Student: The target is the anti-sigma factor antagonist from a Phycisphaerales bacterium.

Target sequence: MLISSRPPPRAKEGCAMDGSATTFNARVRDGVHVIELVRADVLDPKYIIEFQAELLARIEGAPGAVFVIDFDSVRFLSSTALGALVEAHKACTKGGGTLCVAGASKEIVQALKLIRLHKLVRMYDTVDEAVAKRGV

Starting minibinder: SKSRKEAQIRFLKSQAKILQEIYEDNKDKLDEETQEKFLRVLAYVEDVIKNRSDEEEIKKAIHELDKIYFRIIFELFKKNQ

Modelled complex:
Amino acid sequence: MLISSRPPPRAKEGCAMDGSATTFNARVRDGVHVIELVRADVLDPKYIIEFQAELLARIEGAPGAVFVIDFDSVRFLSSTALGALVEAHKACTKGGGTLCVAGASKEIVQALKLIRLHKLVRMYDTVDEAVAKRGV
Amino acid sequence: SKSRKEAQIRFLKSQAKILQEIYEDNKDKLDEETQEKFLRVLAYVEDVIKNRSDEEEIKKAIHELDKIYFRIIFELFKKNQ
Repeated sequence: MLISSRPPPRAKEGCAMDGSATTFNARVRDGVHVIELVRADVLDPKYIIEFQAELLARIEGAPGAVFVIDFDSVRFLSSTALGALVEAHKACTKGGGTLCVAGASKEIVQALKLIRLHKLVRMYDTVDEAVAKRGV
Repeated sequence: SKSRKEAQIRFLKSQAKILQEIYEDNKDKLDEETQEKFLRVLAYVEDVIKNRSDEEEIKKAIHELDKIYFRIIFELFKKNQ
């Protein structure tokens, strides 16, 4: 119901996004690009265009790559977030890569199934599982 | 900028398409008032896309789609309790 506000997950010192104003942190783990959202409201209409633009740029810069979006902090899935996910999926597919989601709550999984996104984007219980299976 | 506006329009198209699919799959479960409101919002959004309206209007369209989305989801989840 209410979007819970938490401090962003702690990023390790020296991660690639130091000093930049970004909507997510990106890390490469075993060749898989893990996208960590910096705050729950980054998926609000206010920030979603910037999030989408930044995410698409990274996807287009890494053709063929596997991308995992970590939904651990996501409490609500707005229609704006769904639009961004569909565009990311299309961009990954166009480049020969894959987009998947990990760590989504039961409620978020239900919402994704309601819109049939689960048929486009594979979902994993954890980021570790998604990385191990390389989005397959 | 022109590149940003193109990205905004692409985003709005995808958002509208997703909501239209949700609506079509579930419209028989929605009350008539919600159905009418969705169709009005969709018509507005289609005009914004067709006319390549300015960034303020695009942002408003995104917001209106998000508002009707939450109303639809709320009705669907409420009926499933």

Tutor: All structures and binding changes here are computed predictions, not measurements.

Student: The first mutant is K59->Y, in the binder's third helix, where the lysine makes no steady target contact. Is it predicted to bind more strongly?

Tutor: Yes, it appears to, and it becomes the running best. The tyrosine lies against the target's P45, K46 and I49, probably covering nonpolar surface that the flexible lysine left open.

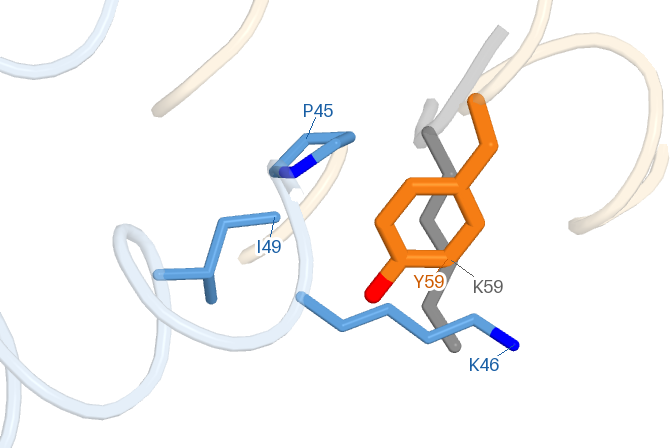
K59->Y beside target P45, K46 and I49, with the old side chain gray, the new one orange and target residues blue. The close-ups each come from a single predicted structure, whose polar contacts are dashed; the description keeps to bonds found in a majority of the models.

Student: Binder Y69, in the same helix, hydrogen-bonds to the backbone of target L77 and rests on S78, S79 and L82. Would you expect Y69->I to loosen the hold?

Tutor: Yes, the predicted hold loosens, so tyrosine stays. Isoleucine still meets S79 and L82 but loses S78 and the hydrogen bond, likely for lack of reach and a hydroxyl.

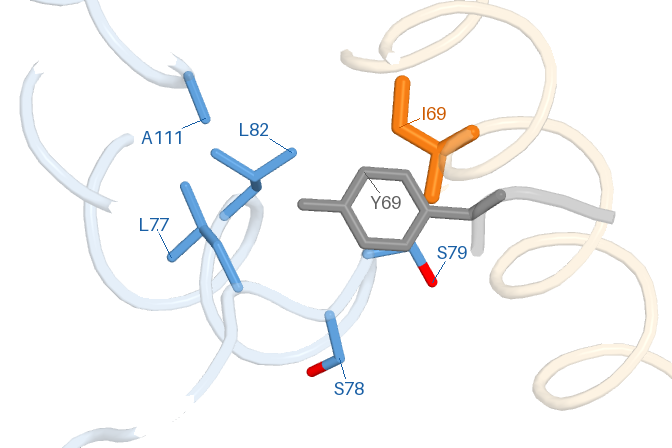
Y69->I with target L77, S78, S79, L82 and A111.

Student: In the binder's first helix, D25 forms a salt bridge with target R116. Does D25->E bind less well than the running best?

Tutor: No, it is predicted to bind about as well, and D25 remains. Glutamate keeps the bridge and also leans on R116, so either acid seems to serve.

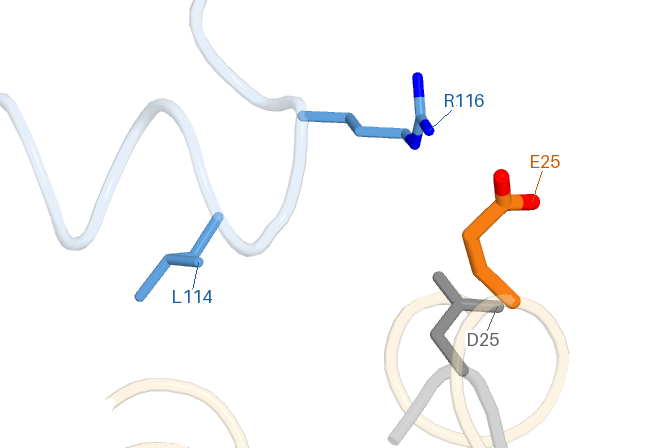
D25->E with target L114 and R116.

Student: Its neighbor N26 only grazes target L114. Give me a call on N26->H: keep, cut, or indifferent?

Tutor: Indifferent; predicted binding is flat, so we leave N26. Histidine settles against L114, but that contact apparently adds little.

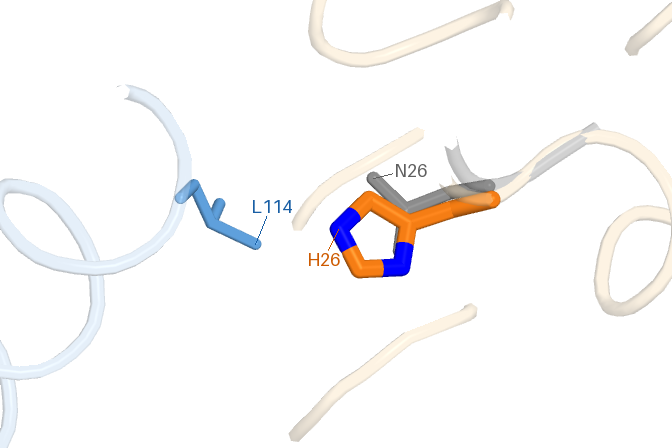
N26->H beside target L114.

Student: L65, in the binder's third helix, just brushes target S79. Is L65->I predicted to bind more strongly?

Tutor: No, it appears to bind more weakly and is dropped. Isoleucine brushes S79 too, so the local contact doesn't explain this. Binder I18 and I22 lose touch with target I115 and L114, respectively, but they also did with D25->E, at no apparent cost.

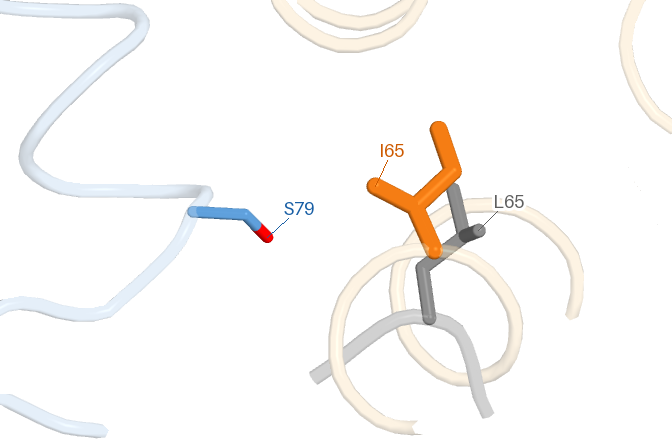
L65->I near target S79.

Student: F11, in the binder's first helix, sits against target I48, I49, Q52 and T80. Would you expect F11->V to loosen the hold?

Tutor: No, the modelled hold tightens, making this the running best. Valine retains only I49 and T80. Perhaps the ring was too bulky for the helix to seat comfortably.

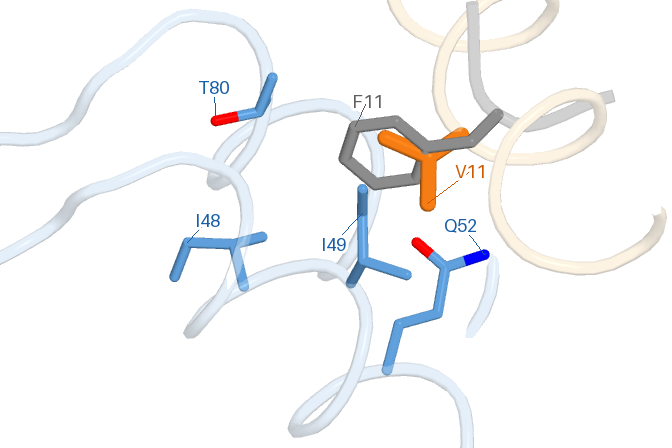
F11->V with target I48, I49, Q52 and T80.

Student: One turn along, binder Q15 hydrogen-bonds to target S79 and touches both S79 and T80. Does Q15->N bind less well than the running best?

Tutor: Yes, less well by prediction, so we retain glutamine. Asparagine hydrogen-bonds to both residues, but its packing against T80 goes, and binder Y59 leaves target P45. The shorter side chain may make its bonds at the expense of the surrounding fit.

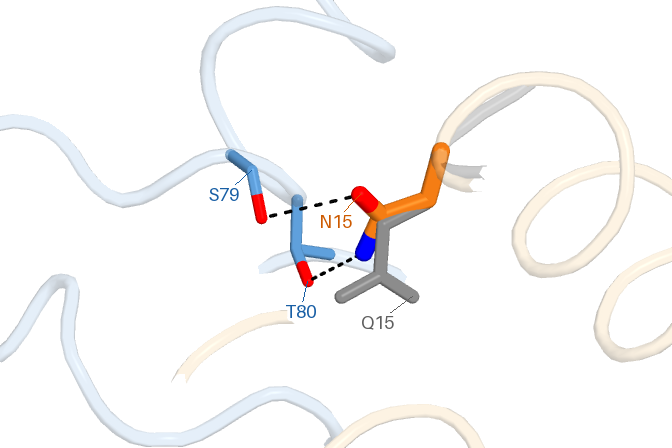
Q15->N with target S79 and T80.

Student: A7, early in the binder's first helix, hardly reaches target I49. What is your call on A7->I?

Tutor: Keep; predicted binding improves, and the running best now includes it. Isoleucine extends to Q52, A53 and L56 on a target helix, plausibly filling space that alanine could not. Binder V11 also picks up target G83 and A84, although binder I22 and F77 come away from target L114.

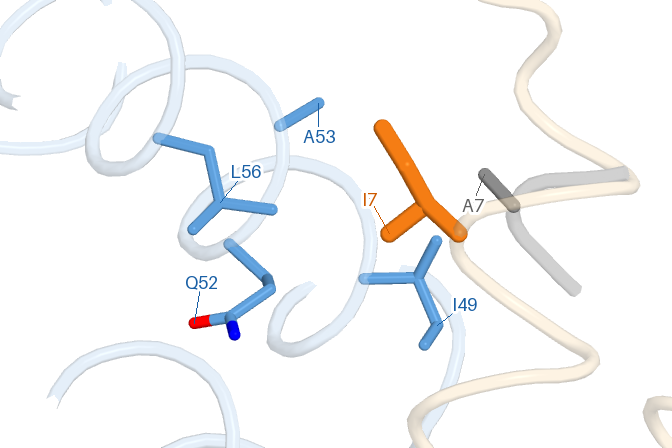
A7->I with target I49, Q52, A53 and L56.

Student: Binder E56, in the third helix, makes a salt bridge with target K46. Is E56->I predicted to bind more strongly?

Tutor: No, it appears weaker, so glutamate stays. Isoleucine finds no lasting partner on the target, and losing the charge pair is the likely cost.

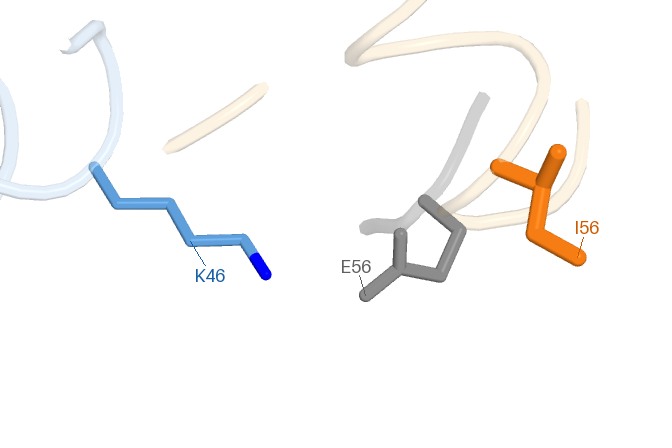
E56->I near target K46.

Student: Back to binder Y59, lying on target P45, K46 and I49. Would you expect Y59->L to loosen the hold?

Tutor: Yes, it loosens in the prediction, and we keep tyrosine. Leucine loses P45 and only skims K46 and I49. Since lysine also fared worse, this patch seems to need the ring's breadth.

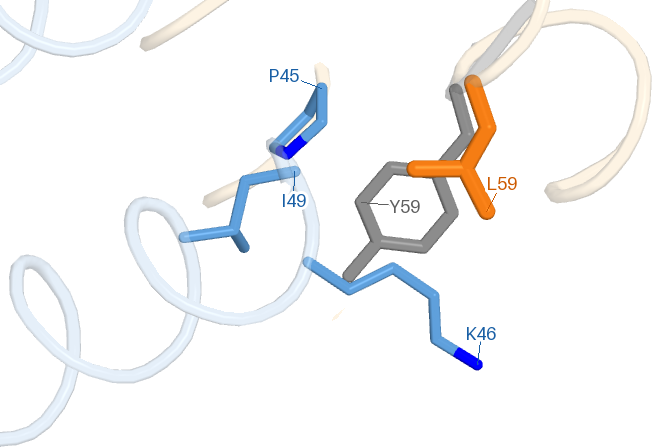
Y59->L with target P45, K46 and I49.

Student: Binder V11 now contacts target I49, G83 and A84. Does V11->Q bind less well than the running best?

Tutor: Yes, it is predicted to bind less well and is set aside. Glutamine hydrogen-bonds to the backbone of T80 and A84, but binder I7 loses target L56, and binder S14 loses target G83 and V86. Those bonds may not repay burying a polar amide and disturbing its neighbors.

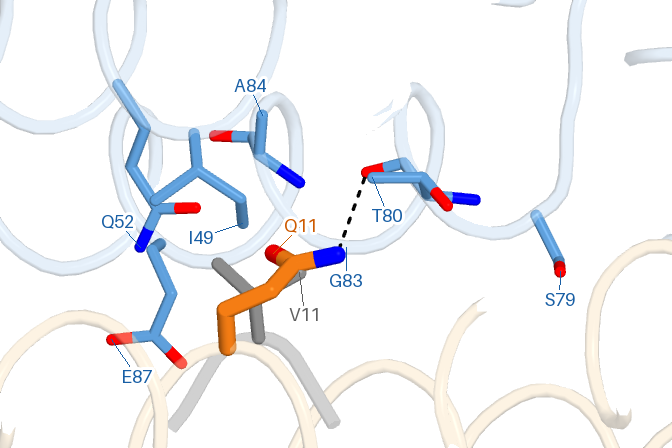
V11->Q with target I49, Q52, S79, T80, G83, A84 and E87.

Student: Starting from that same valine, is V11->L keep, cut, or indifferent?

Tutor: Indifferent; computed binding hardly moves, and valine stays. Leucine adds target Q52 and T80, while I7's contact with target L56 and E56's salt bridge disappear. Gains and losses may cancel. The position seems to suit a modest aliphatic side chain better than a ring or an amide.

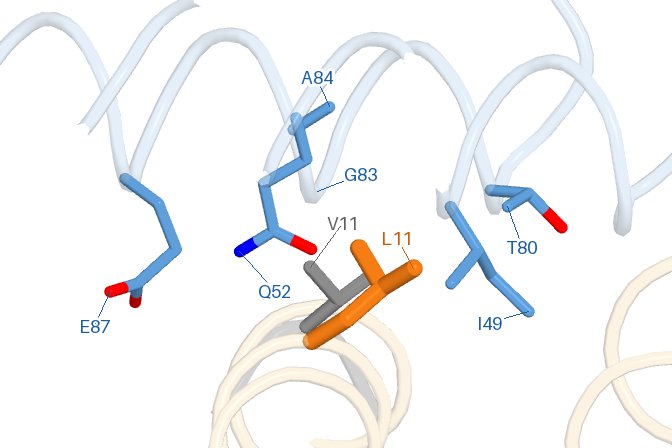
V11->L with target I49, Q52, T80, G83, A84 and E87.

Student: Return to binder E56, paired with target K46. Is E56->L predicted to bind more strongly?

Tutor: No, it appears to bind more weakly, so we discard it. Like isoleucine, leucine makes no stable target contact, which strengthens the inference that the charge matters here.

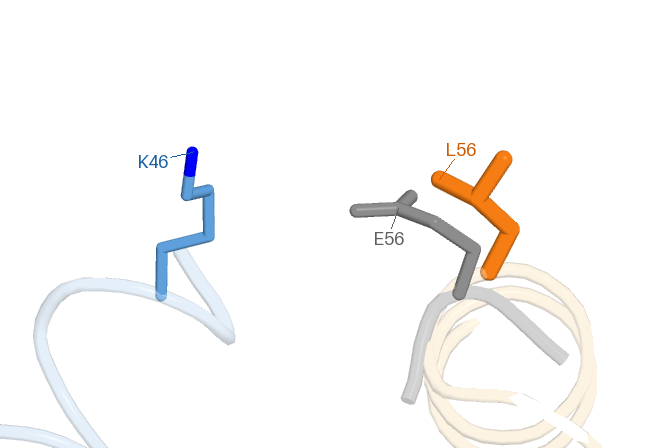
E56->L near target K46.

Student: D66, in the binder's third helix, hydrogen-bonds to the backbones and side chains of target S79 and T80. Would you expect D66->I to loosen the hold?

Tutor: Yes, the predicted hold is far looser, and aspartate stays. The mutant cannot be placed on the target with confidence, so I can't describe its contacts. The carboxylate probably anchors the binder at the start of this target helix, where backbone NH groups need acceptors that isoleucine lacks.

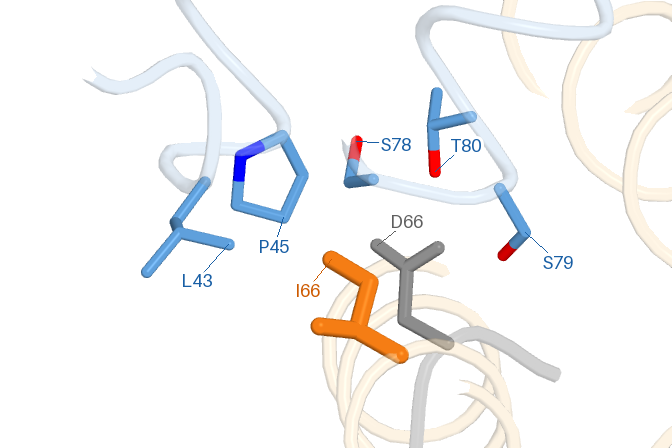
D66->I with target L43, P45, S78, S79 and T80.

Student: One turn earlier, binder I62 rests on target P45 and T80. Does I62->M bind less well than the running best?

Tutor: No, it is predicted to bind better and takes over as the running best. Methionine keeps those contacts and reaches target I49, likely because it is longer and more flexible. Binder I7 also gains target I49, and V11 gains target Q52.

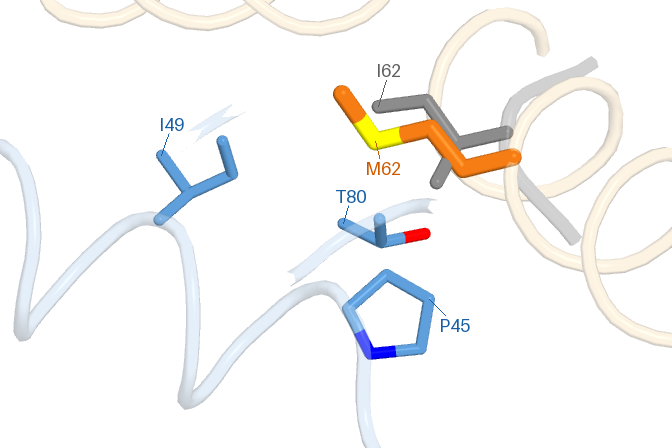
I62->M with target P45, I49 and T80.

Student: R10, in the binder's first helix, lies against target E87. Give me a call on R10->K.

Tutor: Indifferent; predicted binding is level, so arginine remains. Lysine lies against E87 too, suggesting that either long, positive side chain will do.

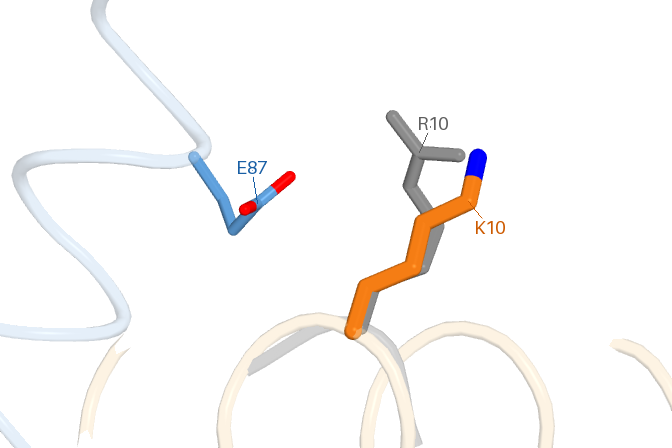
R10->K beside target E87.

Student: Which design is best overall?

Tutor: The one carrying A7->I + F11->V + K59->Y + I62->M. Its modelled interface is confident, and it is predicted to bind far better than the starting design.

Final sequence: SKSRKEIQIRVLKSQAKILQEIYEDNKDKLDEETQEKFLRVLAYVEDVIKNRSDEEEIYKAMHELDKIYFRIIFELFKKNQ

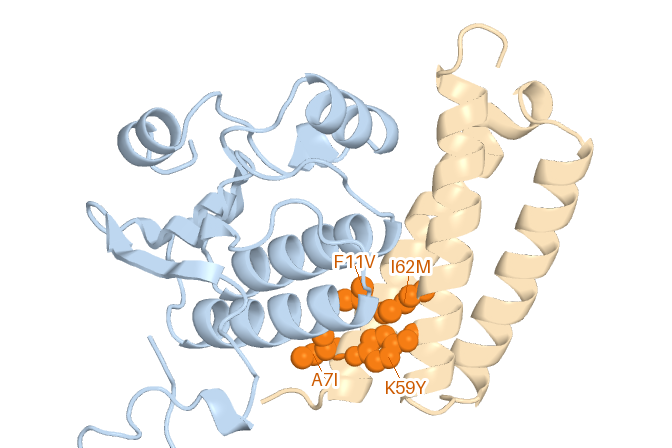
The whole final complex, with the target pale blue, the binder pale orange and side chains that differ from the start as orange spheres.

Student: So what does this target want from a binder?

Tutor: The predictions favor a polar anchor with well-fitted packing around it. At target S79 and T80, they favor hydrogen bonds from binder D66 and Q15, with Y69 alongside on S78, S79 and L82. Target K46 prefers an acid at binder position 56.

The nonpolar surface around target P45 and I49 suits a broad ring at binder position 59 and a flexible methionine at 62. Isoleucine at 7 extends that cover to A53 and L56, while 11 does best with valine or leucine. The alternatives tried at 10, 25 and 26 make little predicted difference.

The predictions argue against hydrophobic replacements for D66 or E56, smaller side chains at 15, 59 or 69, phenylalanine or glutamine at 11, and isoleucine at 65. Extra contacts or hydrogen bonds seem to help only when the surrounding fit survives.